Target, the ubiquitin-like protein NEDD8: MLIKVKTLTGKEIEIDIEPTDKVERIKERVEEKEGIPPQQQRLIYSGKQMNDEKTAADYKIQGGSVLHLVLALRGGVARP

Parent sequence, a nanobody numbered sequentially along the chain shown: EVQLVESGGGLVQAGGSLRLSCVASGITISNHAMAWYRQPPGNERDWVATIIGGETFYADSVKGRFTVSRDNAKNTLYLQMNSLEPEDTATYYCWDINELIWGQGTLVTVSS

Predicted structure:
């Protein structure tokens, strides 16, 4: 299924994913198109940051869904 | 020093309104993805609202009652809270998604 990834600068890219793809795999497809390492990517769907270990189906992502890409200054997860 | 400082919390009766502010210093948040979270007493921190560019998103429990916005000239994120319910009682935190920085929190108490 085709989904859109939108950056804070307004750039949109399309990627092809499966419902069973984990978020970490989605980040790899973004890397293939944009050259951004997955460790620097934060993906957000419907306002919530996505967990690498969950799948597109877990977030109920469908064809035409829009994800937001936010670039981290440092790789890794949110600090407490 | 980089800081997010929340304010505007307090005690309010059910049905009332409050406006929370989160002032950023040491960074500019105008083009950042920003969020509000809340932590009810004795509970985990829950997502409330997110602003990304010109788009806003809300948890189901607050849709239609809360509005997130920002004023870039003041480097400030806002949360307008209307029709408050006792279940909205929590410490509210500002979160910068780009920087991974939390504010210190502001307490909102809604009495019946």

Every structure, contact and binding outcome described here was computed; none was measured in a laboratory.

## Candidate 1: T50Q

The predicted binding outcome for T50Q, with the parent sequence as the point of comparison, is a loss, and a large one. Binder Thr50, in CDR2, packs against target Gly47, and its side chain hydrogen-bonds to that glycine's backbone. With Gln50 the model finds no pose it can trust. Glutamine can also hydrogen-bond, so its greater bulk is the likelier problem. The parent keeps Thr50.

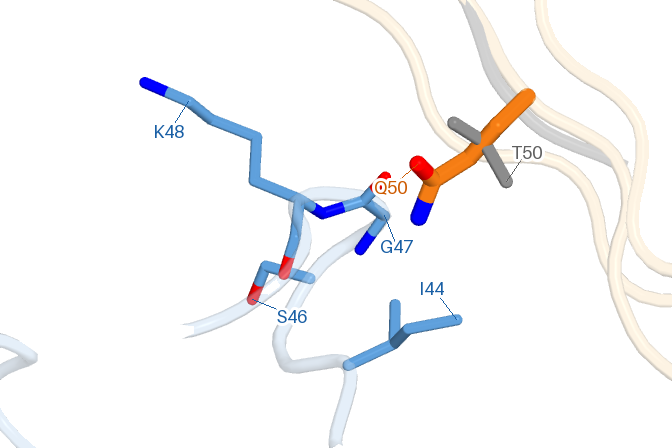
T50Q laid onto the parent's pose, with the old side chain in gray, the new one in orange and target residues Ile44, Ser46, Gly47 and Lys48 in blue. Only one of the repeated predictions is pictured each time, with dashes for its possible hydrogen bonds; only those that persist from model to model count as bonds in the text.

## Candidate 2: N98D

Once N98D is made, the interaction with the target is predicted to be severely undermined. Binder Asn98, in CDR3, packs on target Val70, a strand residue. Asp98 yields no reliable pose, so its own contacts cannot be read. The two side chains are nearly the same size, which makes the added negative charge beside a hydrophobic residue the probable reason. Asn98 stays.

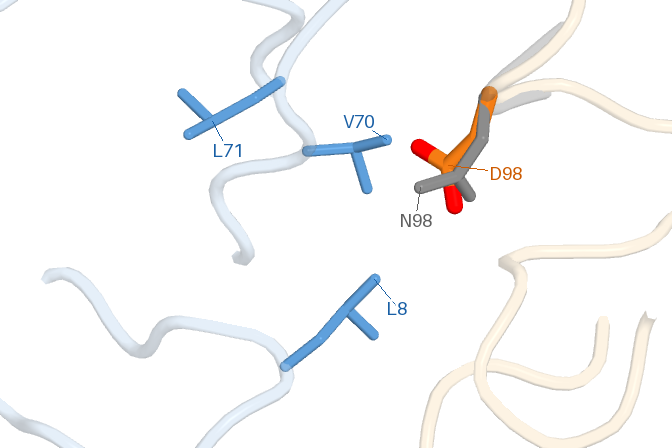
N98D laid onto the parent's pose, near target residues Leu8, Val70 and Leu71.

## Candidate 3: E55S

Predicted affinity for E55S: a steep decline from the parent sequence. Binder Glu55, in CDR2, hydrogen-bonds to target His68. Ser55 leaves the model without a dependable pose. Serine is shorter and uncharged, so it probably cannot replace what the acid offers next to a histidine, with target Lys6 also close by. Glu55 is retained.

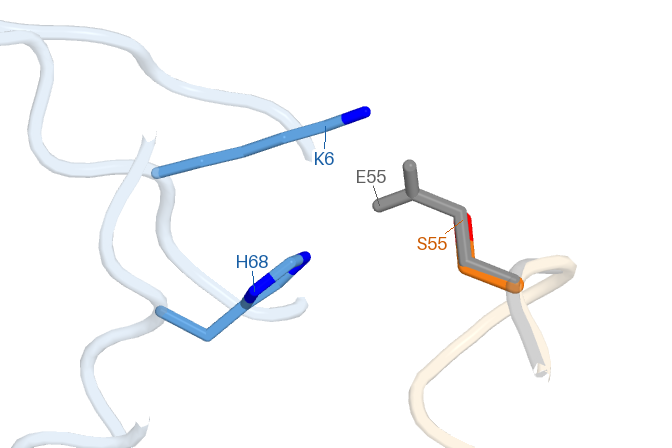
E55S laid onto the parent's pose, near target residues Lys6 and His68.

## Candidate 4: I52T

Under I52T, the interface with the target is predicted to become much weaker. Binder Ile52, in CDR2, packs on target Ile44 and His68, both on strands. No confident arrangement emerges with Thr52. Threonine is smaller and more polar than isoleucine, and the likely cost is hydrophobic packing against Ile44. The parent goes forward with Ile52.

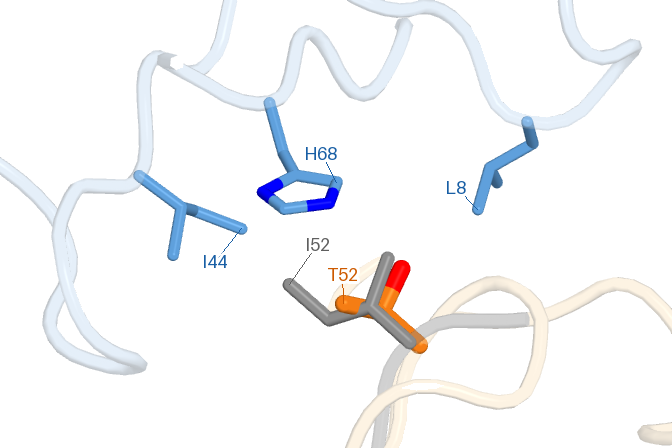
I52T laid onto the parent's pose, near target residues Leu8, Ile44 and His68.

## Candidate 5: N98L

N98L probably leaves the binder binding the target less tightly, a plain loss by prediction. Here the model does give a pose, and Leu98 still packs on target Val70, as Asn98 does. The losses lie elsewhere: binder Trp47 no longer hydrogen-bonds to the backbone of target Gly47, Ile52 comes off target Ile44, and Ile97 comes off target Val70. Greasy contact at position 98 apparently does not make up for losing the polar amide. Asn98 remains.

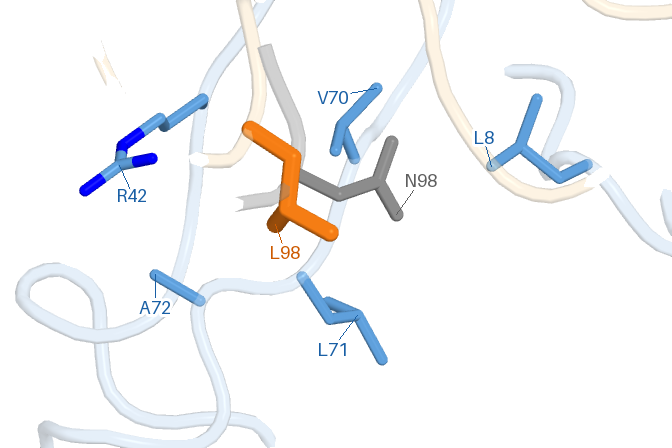
N98L near target residues Leu8, Arg42, Val70, Leu71 and Ala72.

## Candidate 6: F57G

The predicted binding outcome for F57G, measured against the parent sequence, is a large loss. Binder Phe57, in CDR2, packs on target Ser46, Gly47 and His68. Gly57 has no side chain to cover them, and the model reaches no confident pose. The missing aromatic surface is the natural suspect. Phe57 is kept.

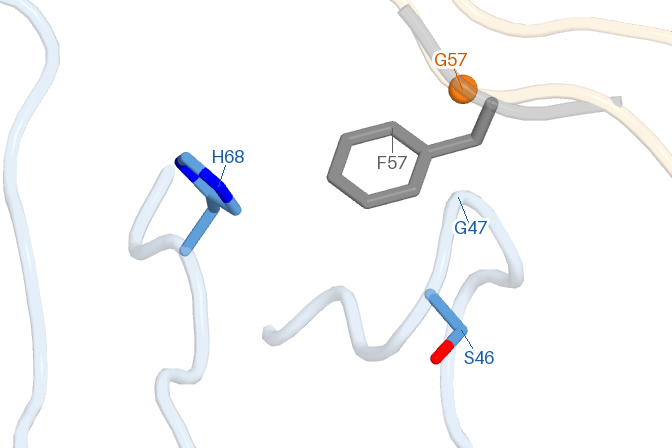
F57G near target residues Ser46, Gly47 and His68.

## Candidate 7: F57S

Once F57S is made, the interaction with the target is predicted to be undermined, clearly though not drastically. Ser57 only grazes target Ser46 and Gly47, and the packing on target His68 is gone. There are compensations: binder Ala33 now packs on target Val70, while Asn98 hydrogen-bonds to the backbone of target Leu71 and packs on Leu73. They seem not to repay the loss of a large aromatic side chain. The parent still carries Phe57.

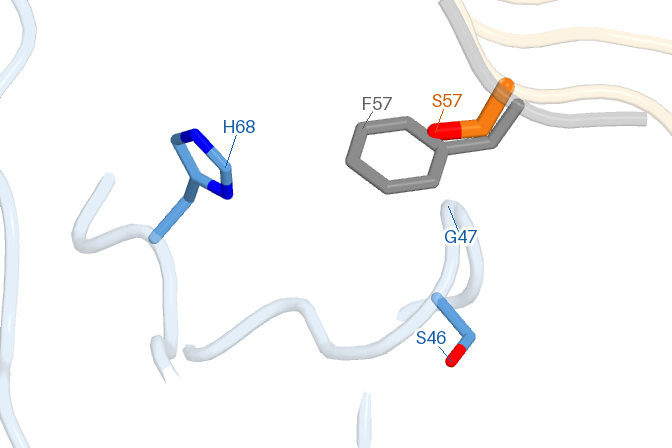
F57S near target residues Ser46, Gly47 and His68.

## Candidate 8: T50R

Predicted affinity for T50R: a sharp decline from the parent sequence. In place of Thr50, which packs on target Gly47 and hydrogen-bonds to its backbone, the long, charged Arg50 gives no trustworthy pose. As with Gln50, a side chain much larger than threonine probably does not suit this spot. Thr50 stays in the parent.

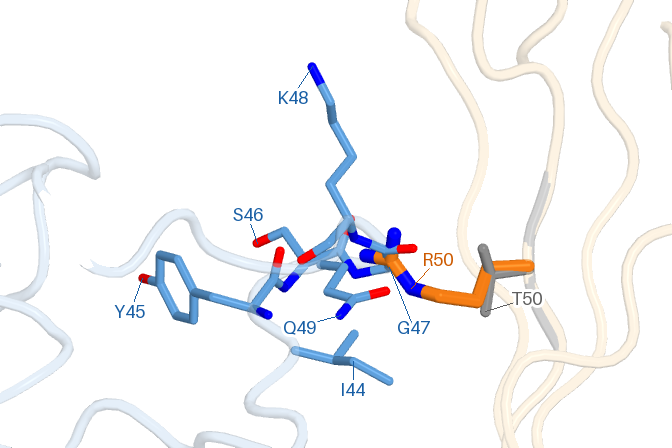
T50R laid onto the parent's pose, near target residues Ile44, Tyr45, Ser46, Gly47, Lys48 and Gln49.

## Candidate 9: I97Y

Under I97Y, the interface with the target is predicted to become stronger. Binder Ile97, in CDR3, packs on target Ile44 and Val70, and its backbone hydrogen-bonds to Arg42. Tyr97 keeps the packing on Ile44 but gives up the other two contacts, while its side chain gains a hydrogen bond to the backbone of target Gly47. Tyrosine can pair aromatic packing with a polar hydroxyl, which may be why the trade pays. I97Y is carried forward into the parent sequence.

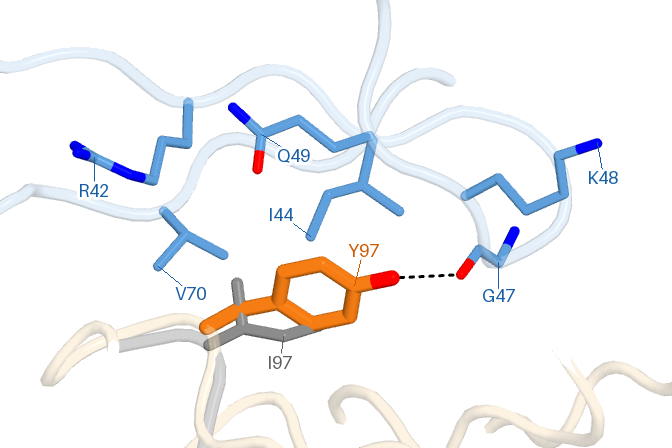
I97Y near target residues Arg42, Ile44, Gly47, Lys48, Gln49 and Val70.

## Candidate 10: N31S

N31S probably leaves the binder binding the target just as tightly, according to the prediction. Binder Asn31, in CDR1, has only marginal contact with target Leu8, and Ser31 has the same. With so little interface at stake, a neutral result is unsurprising. The parent keeps Asn31.

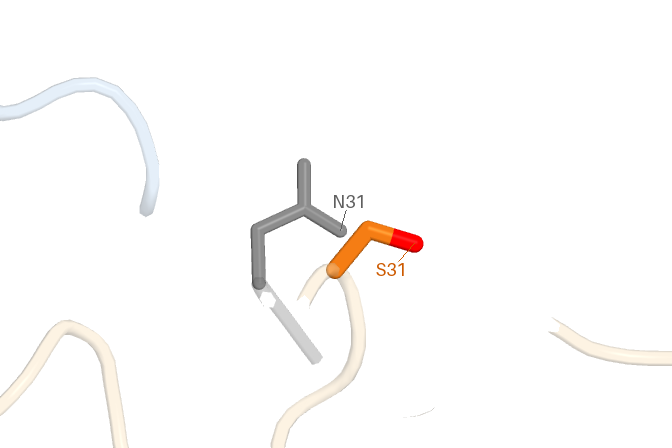
N31S, with no target residue close enough to be drawn.

## Candidate 11: Y97L

The predicted binding outcome for Y97L, compared with the parent sequence, is a loss. Leu97 still packs on target Ile44, but the side-chain hydrogen bond from Tyr97 to the backbone of target Gly47 disappears. Binder Leu100 picks up packing on target Val77, which does not appear to offset it. Leucine has no polar group with which to make that hydrogen bond, a likely part of the decline. Tyr97 stays.

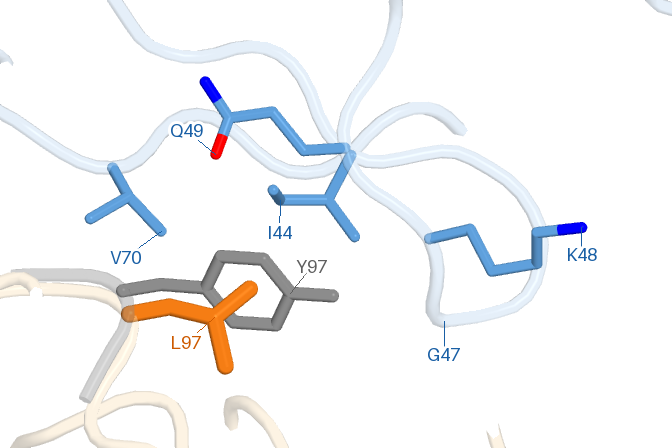
Y97L near target residues Ile44, Gly47, Lys48, Gln49 and Val70.

## Candidate 12: E99A

Once E99A is made, the interaction with the target is predicted to be strengthened. Binder Glu99, in CDR3, packs on target Arg74 and forms a salt bridge with it. Ala99 loses both and has only slight contact with target Leu73. On contacts alone this should cost affinity, so they do not explain the gain. E99A joins I97Y in the parent sequence.

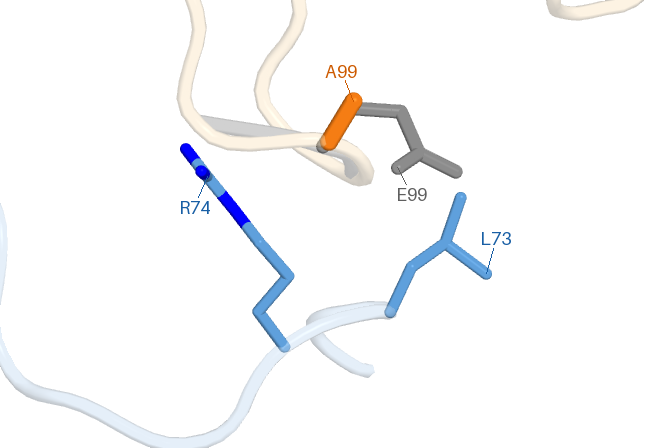
E99A near target residues Leu73 and Arg74.

## Candidate 13: F57T

Predicted affinity for F57T: a pronounced decline from the parent sequence. Thr57 leaves only light contact with target Ser46 and Gly47, and the packing of Phe57 on target His68 is lost. Like glycine and serine, threonine lacks the aromatic ring, which is probably what this position needs. Phe57 is retained.

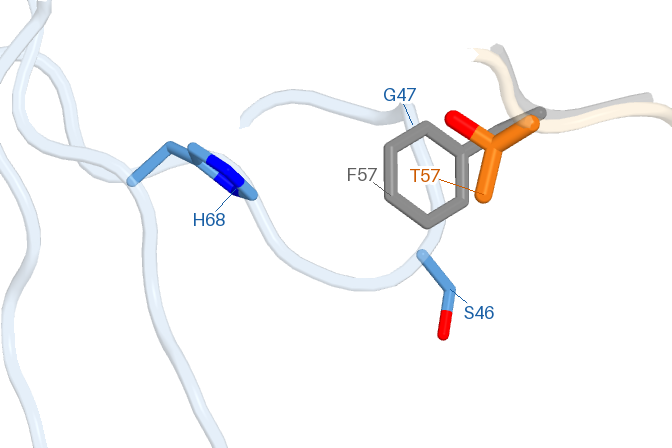
F57T near target residues Ser46, Gly47 and His68.

## Candidate 14: N31R

Under N31R, the interface with the target is predicted to become neither stronger nor weaker. Arg31 has the same faint contact with target Leu8 as Asn31. Even a long, charged side chain changes little here, which suggests that position 31 sits at the margin of the interface. Asn31 remains in the parent.

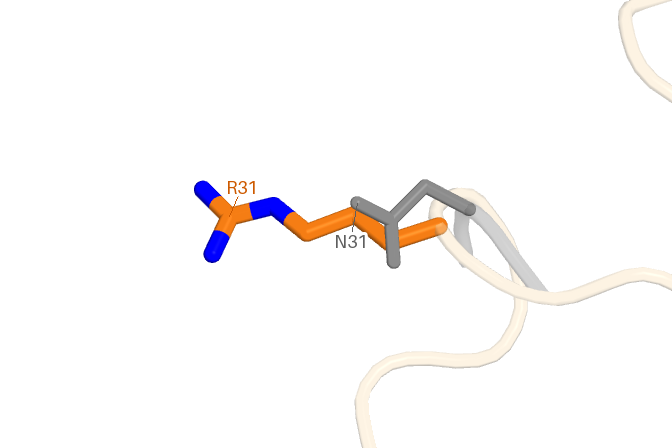
N31R, with no target residue close enough to be drawn.

## Candidate 15: E55N

E55N probably leaves the binder binding the target less tightly, a plain loss by prediction. The hydrogen bond from Glu55 to target His68 is gone, and Asn55 has only weak contact with target Lys6 and His68. Asparagine is polar but shorter and uncharged, as serine is, so the acid again looks important. Glu55 stays.

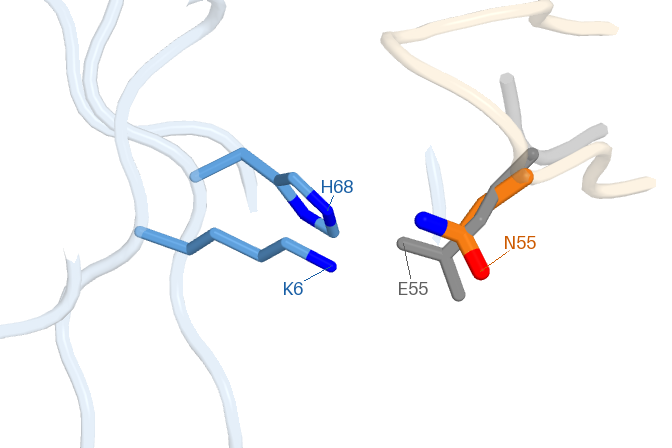
E55N near target residues Lys6 and His68.

## Candidate 16: L100S

The predicted binding outcome for L100S, with the parent sequence as the reference, is a gain. Binder Leu100, in CDR3, packs on target Arg42 and Ala78. Ser100 gives up that packing and hydrogen-bonds to Arg42 instead, and the backbone of binder Tyr97 also hydrogen-bonds to Arg42. A small polar residue plausibly suits a charged arginine better than leucine does. L100S is carried forward with I97Y and E99A.

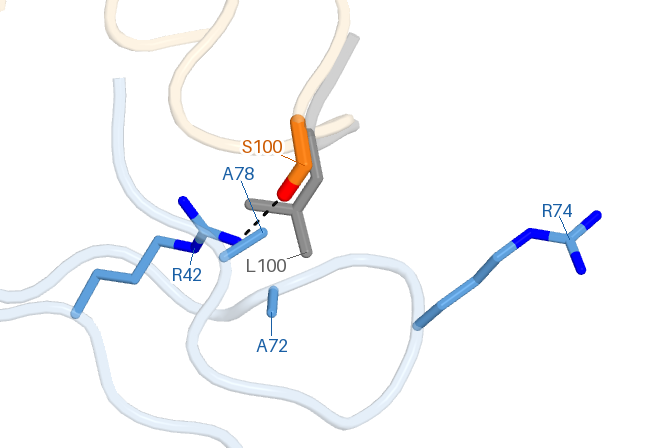
L100S near target residues Arg42, Ala72, Arg74 and Ala78.

## Candidate 17: S100R

Once S100R is made, the interaction with the target is predicted to be badly undermined. Ser100 hydrogen-bonds to target Arg42, whereas Arg100 produces no confident pose. Placing a second positive charge near Arg42 is likely unfavorable, and arginine is also far bulkier than serine. The parent keeps Ser100.

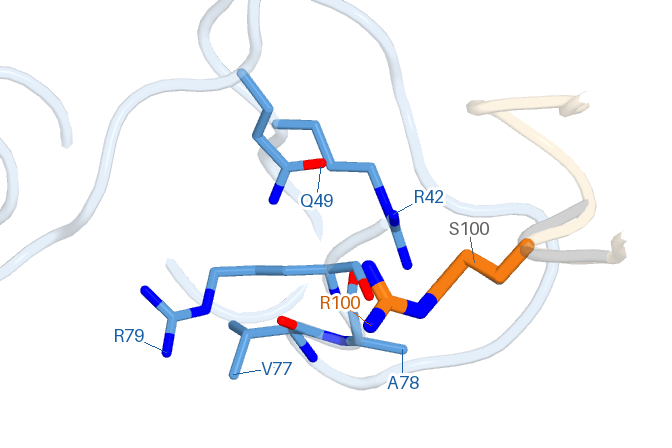
S100R laid onto the parent's pose, near target residues Arg42, Gln49, Val77, Ala78 and Arg79.

## Candidate 18: Y97R

Predicted affinity for Y97R: a large decline from the parent sequence. Tyr97 now packs on target Ile44, Gln49 and Pro80, its side chain hydrogen-bonds to the backbone of Gly47, and its own backbone hydrogen-bonds to Arg42. Arg97 gives no reliable pose. Exchanging an aromatic ring for a positive charge, with target Arg42 nearby, is the probable fault. Tyr97 remains.

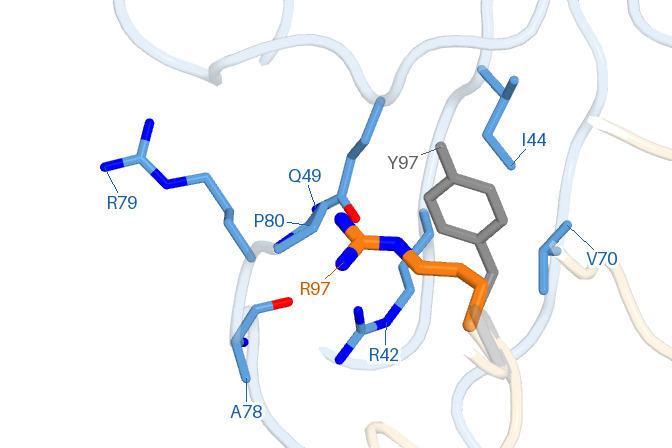
Y97R laid onto the parent's pose, near target residues Arg42, Ile44, Gln49, Val70, Ala78, Arg79 and Pro80.

## Candidate 19: N98Y

Under N98Y, the interface with the target is predicted to become much weaker. Tyr98 keeps the backbone-to-backbone hydrogen bond with target Leu73 and the packing on it, but not Asn98's packing on Val70, which binder Ala33 takes up. Elsewhere, binder Ile52 comes off target Leu8, and Glu55 loses its salt bridge with target Lys6. Tyrosine's bulk may be what disturbs the neighboring contacts. Asn98 stays.

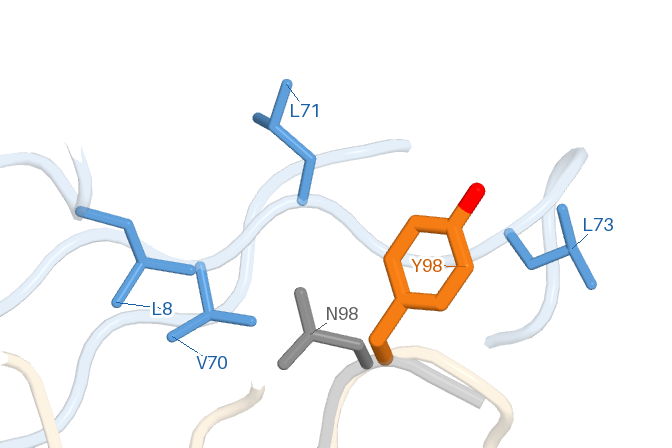
N98Y near target residues Leu8, Val70, Leu71 and Leu73.

## The best design and what this target wants

The best design overall is the parent sequence as it now stands, with I97Y, E99A and L100S. It is predicted to bind far more strongly than the starting nanobody, and its modelled pose is confident.

Best design: EVQLVESGGGLVQAGGSLRLSCVASGITISNHAMAWYRQPPGNERDWVATIIGGETFYADSVKGRFTVSRDNAKNTLYLQMNSLEPEDTATYYCWDYNASIWGQGTLVTVSS

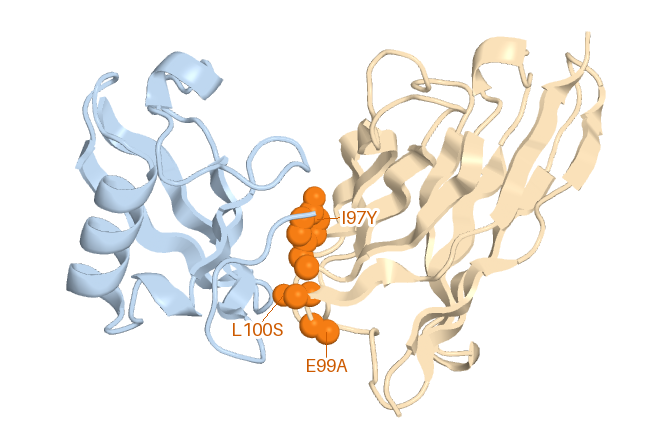
The whole modelled complex, with the target in pale blue, the binder in pale orange and the side chains that differ from the starting design as orange spheres.

The predictions favor a binder that covers the target's Ile44, His68 and Val70 surface while holding the backbone of Gly47. In CDR2, they favor a compact threonine at position 50, since both larger replacements fail; a hydrophobic isoleucine at 52, on the evidence of one change; glutamate at 55, near His68 and Lys6; and phenylalanine at 57, where glycine, serine and threonine all fall short.

In CDR3, tyrosine at 97 is favored over isoleucine, leucine and arginine, plausibly because it combines packing with a polar contact. Asparagine at 98 outperforms a charged, a greasy and an aromatic replacement, so its size and its polarity both seem to matter. Serine at 100 suits Arg42 better than leucine, and arginine there is best avoided. Alanine at 99 is favored over glutamate for reasons the contacts do not reveal, a caution against trusting a visible salt bridge too far.

Position 31 tolerates change but offers little leverage. Trp47 also contacts Gly47 and Lys48, but it was never varied, so its importance remains an inference.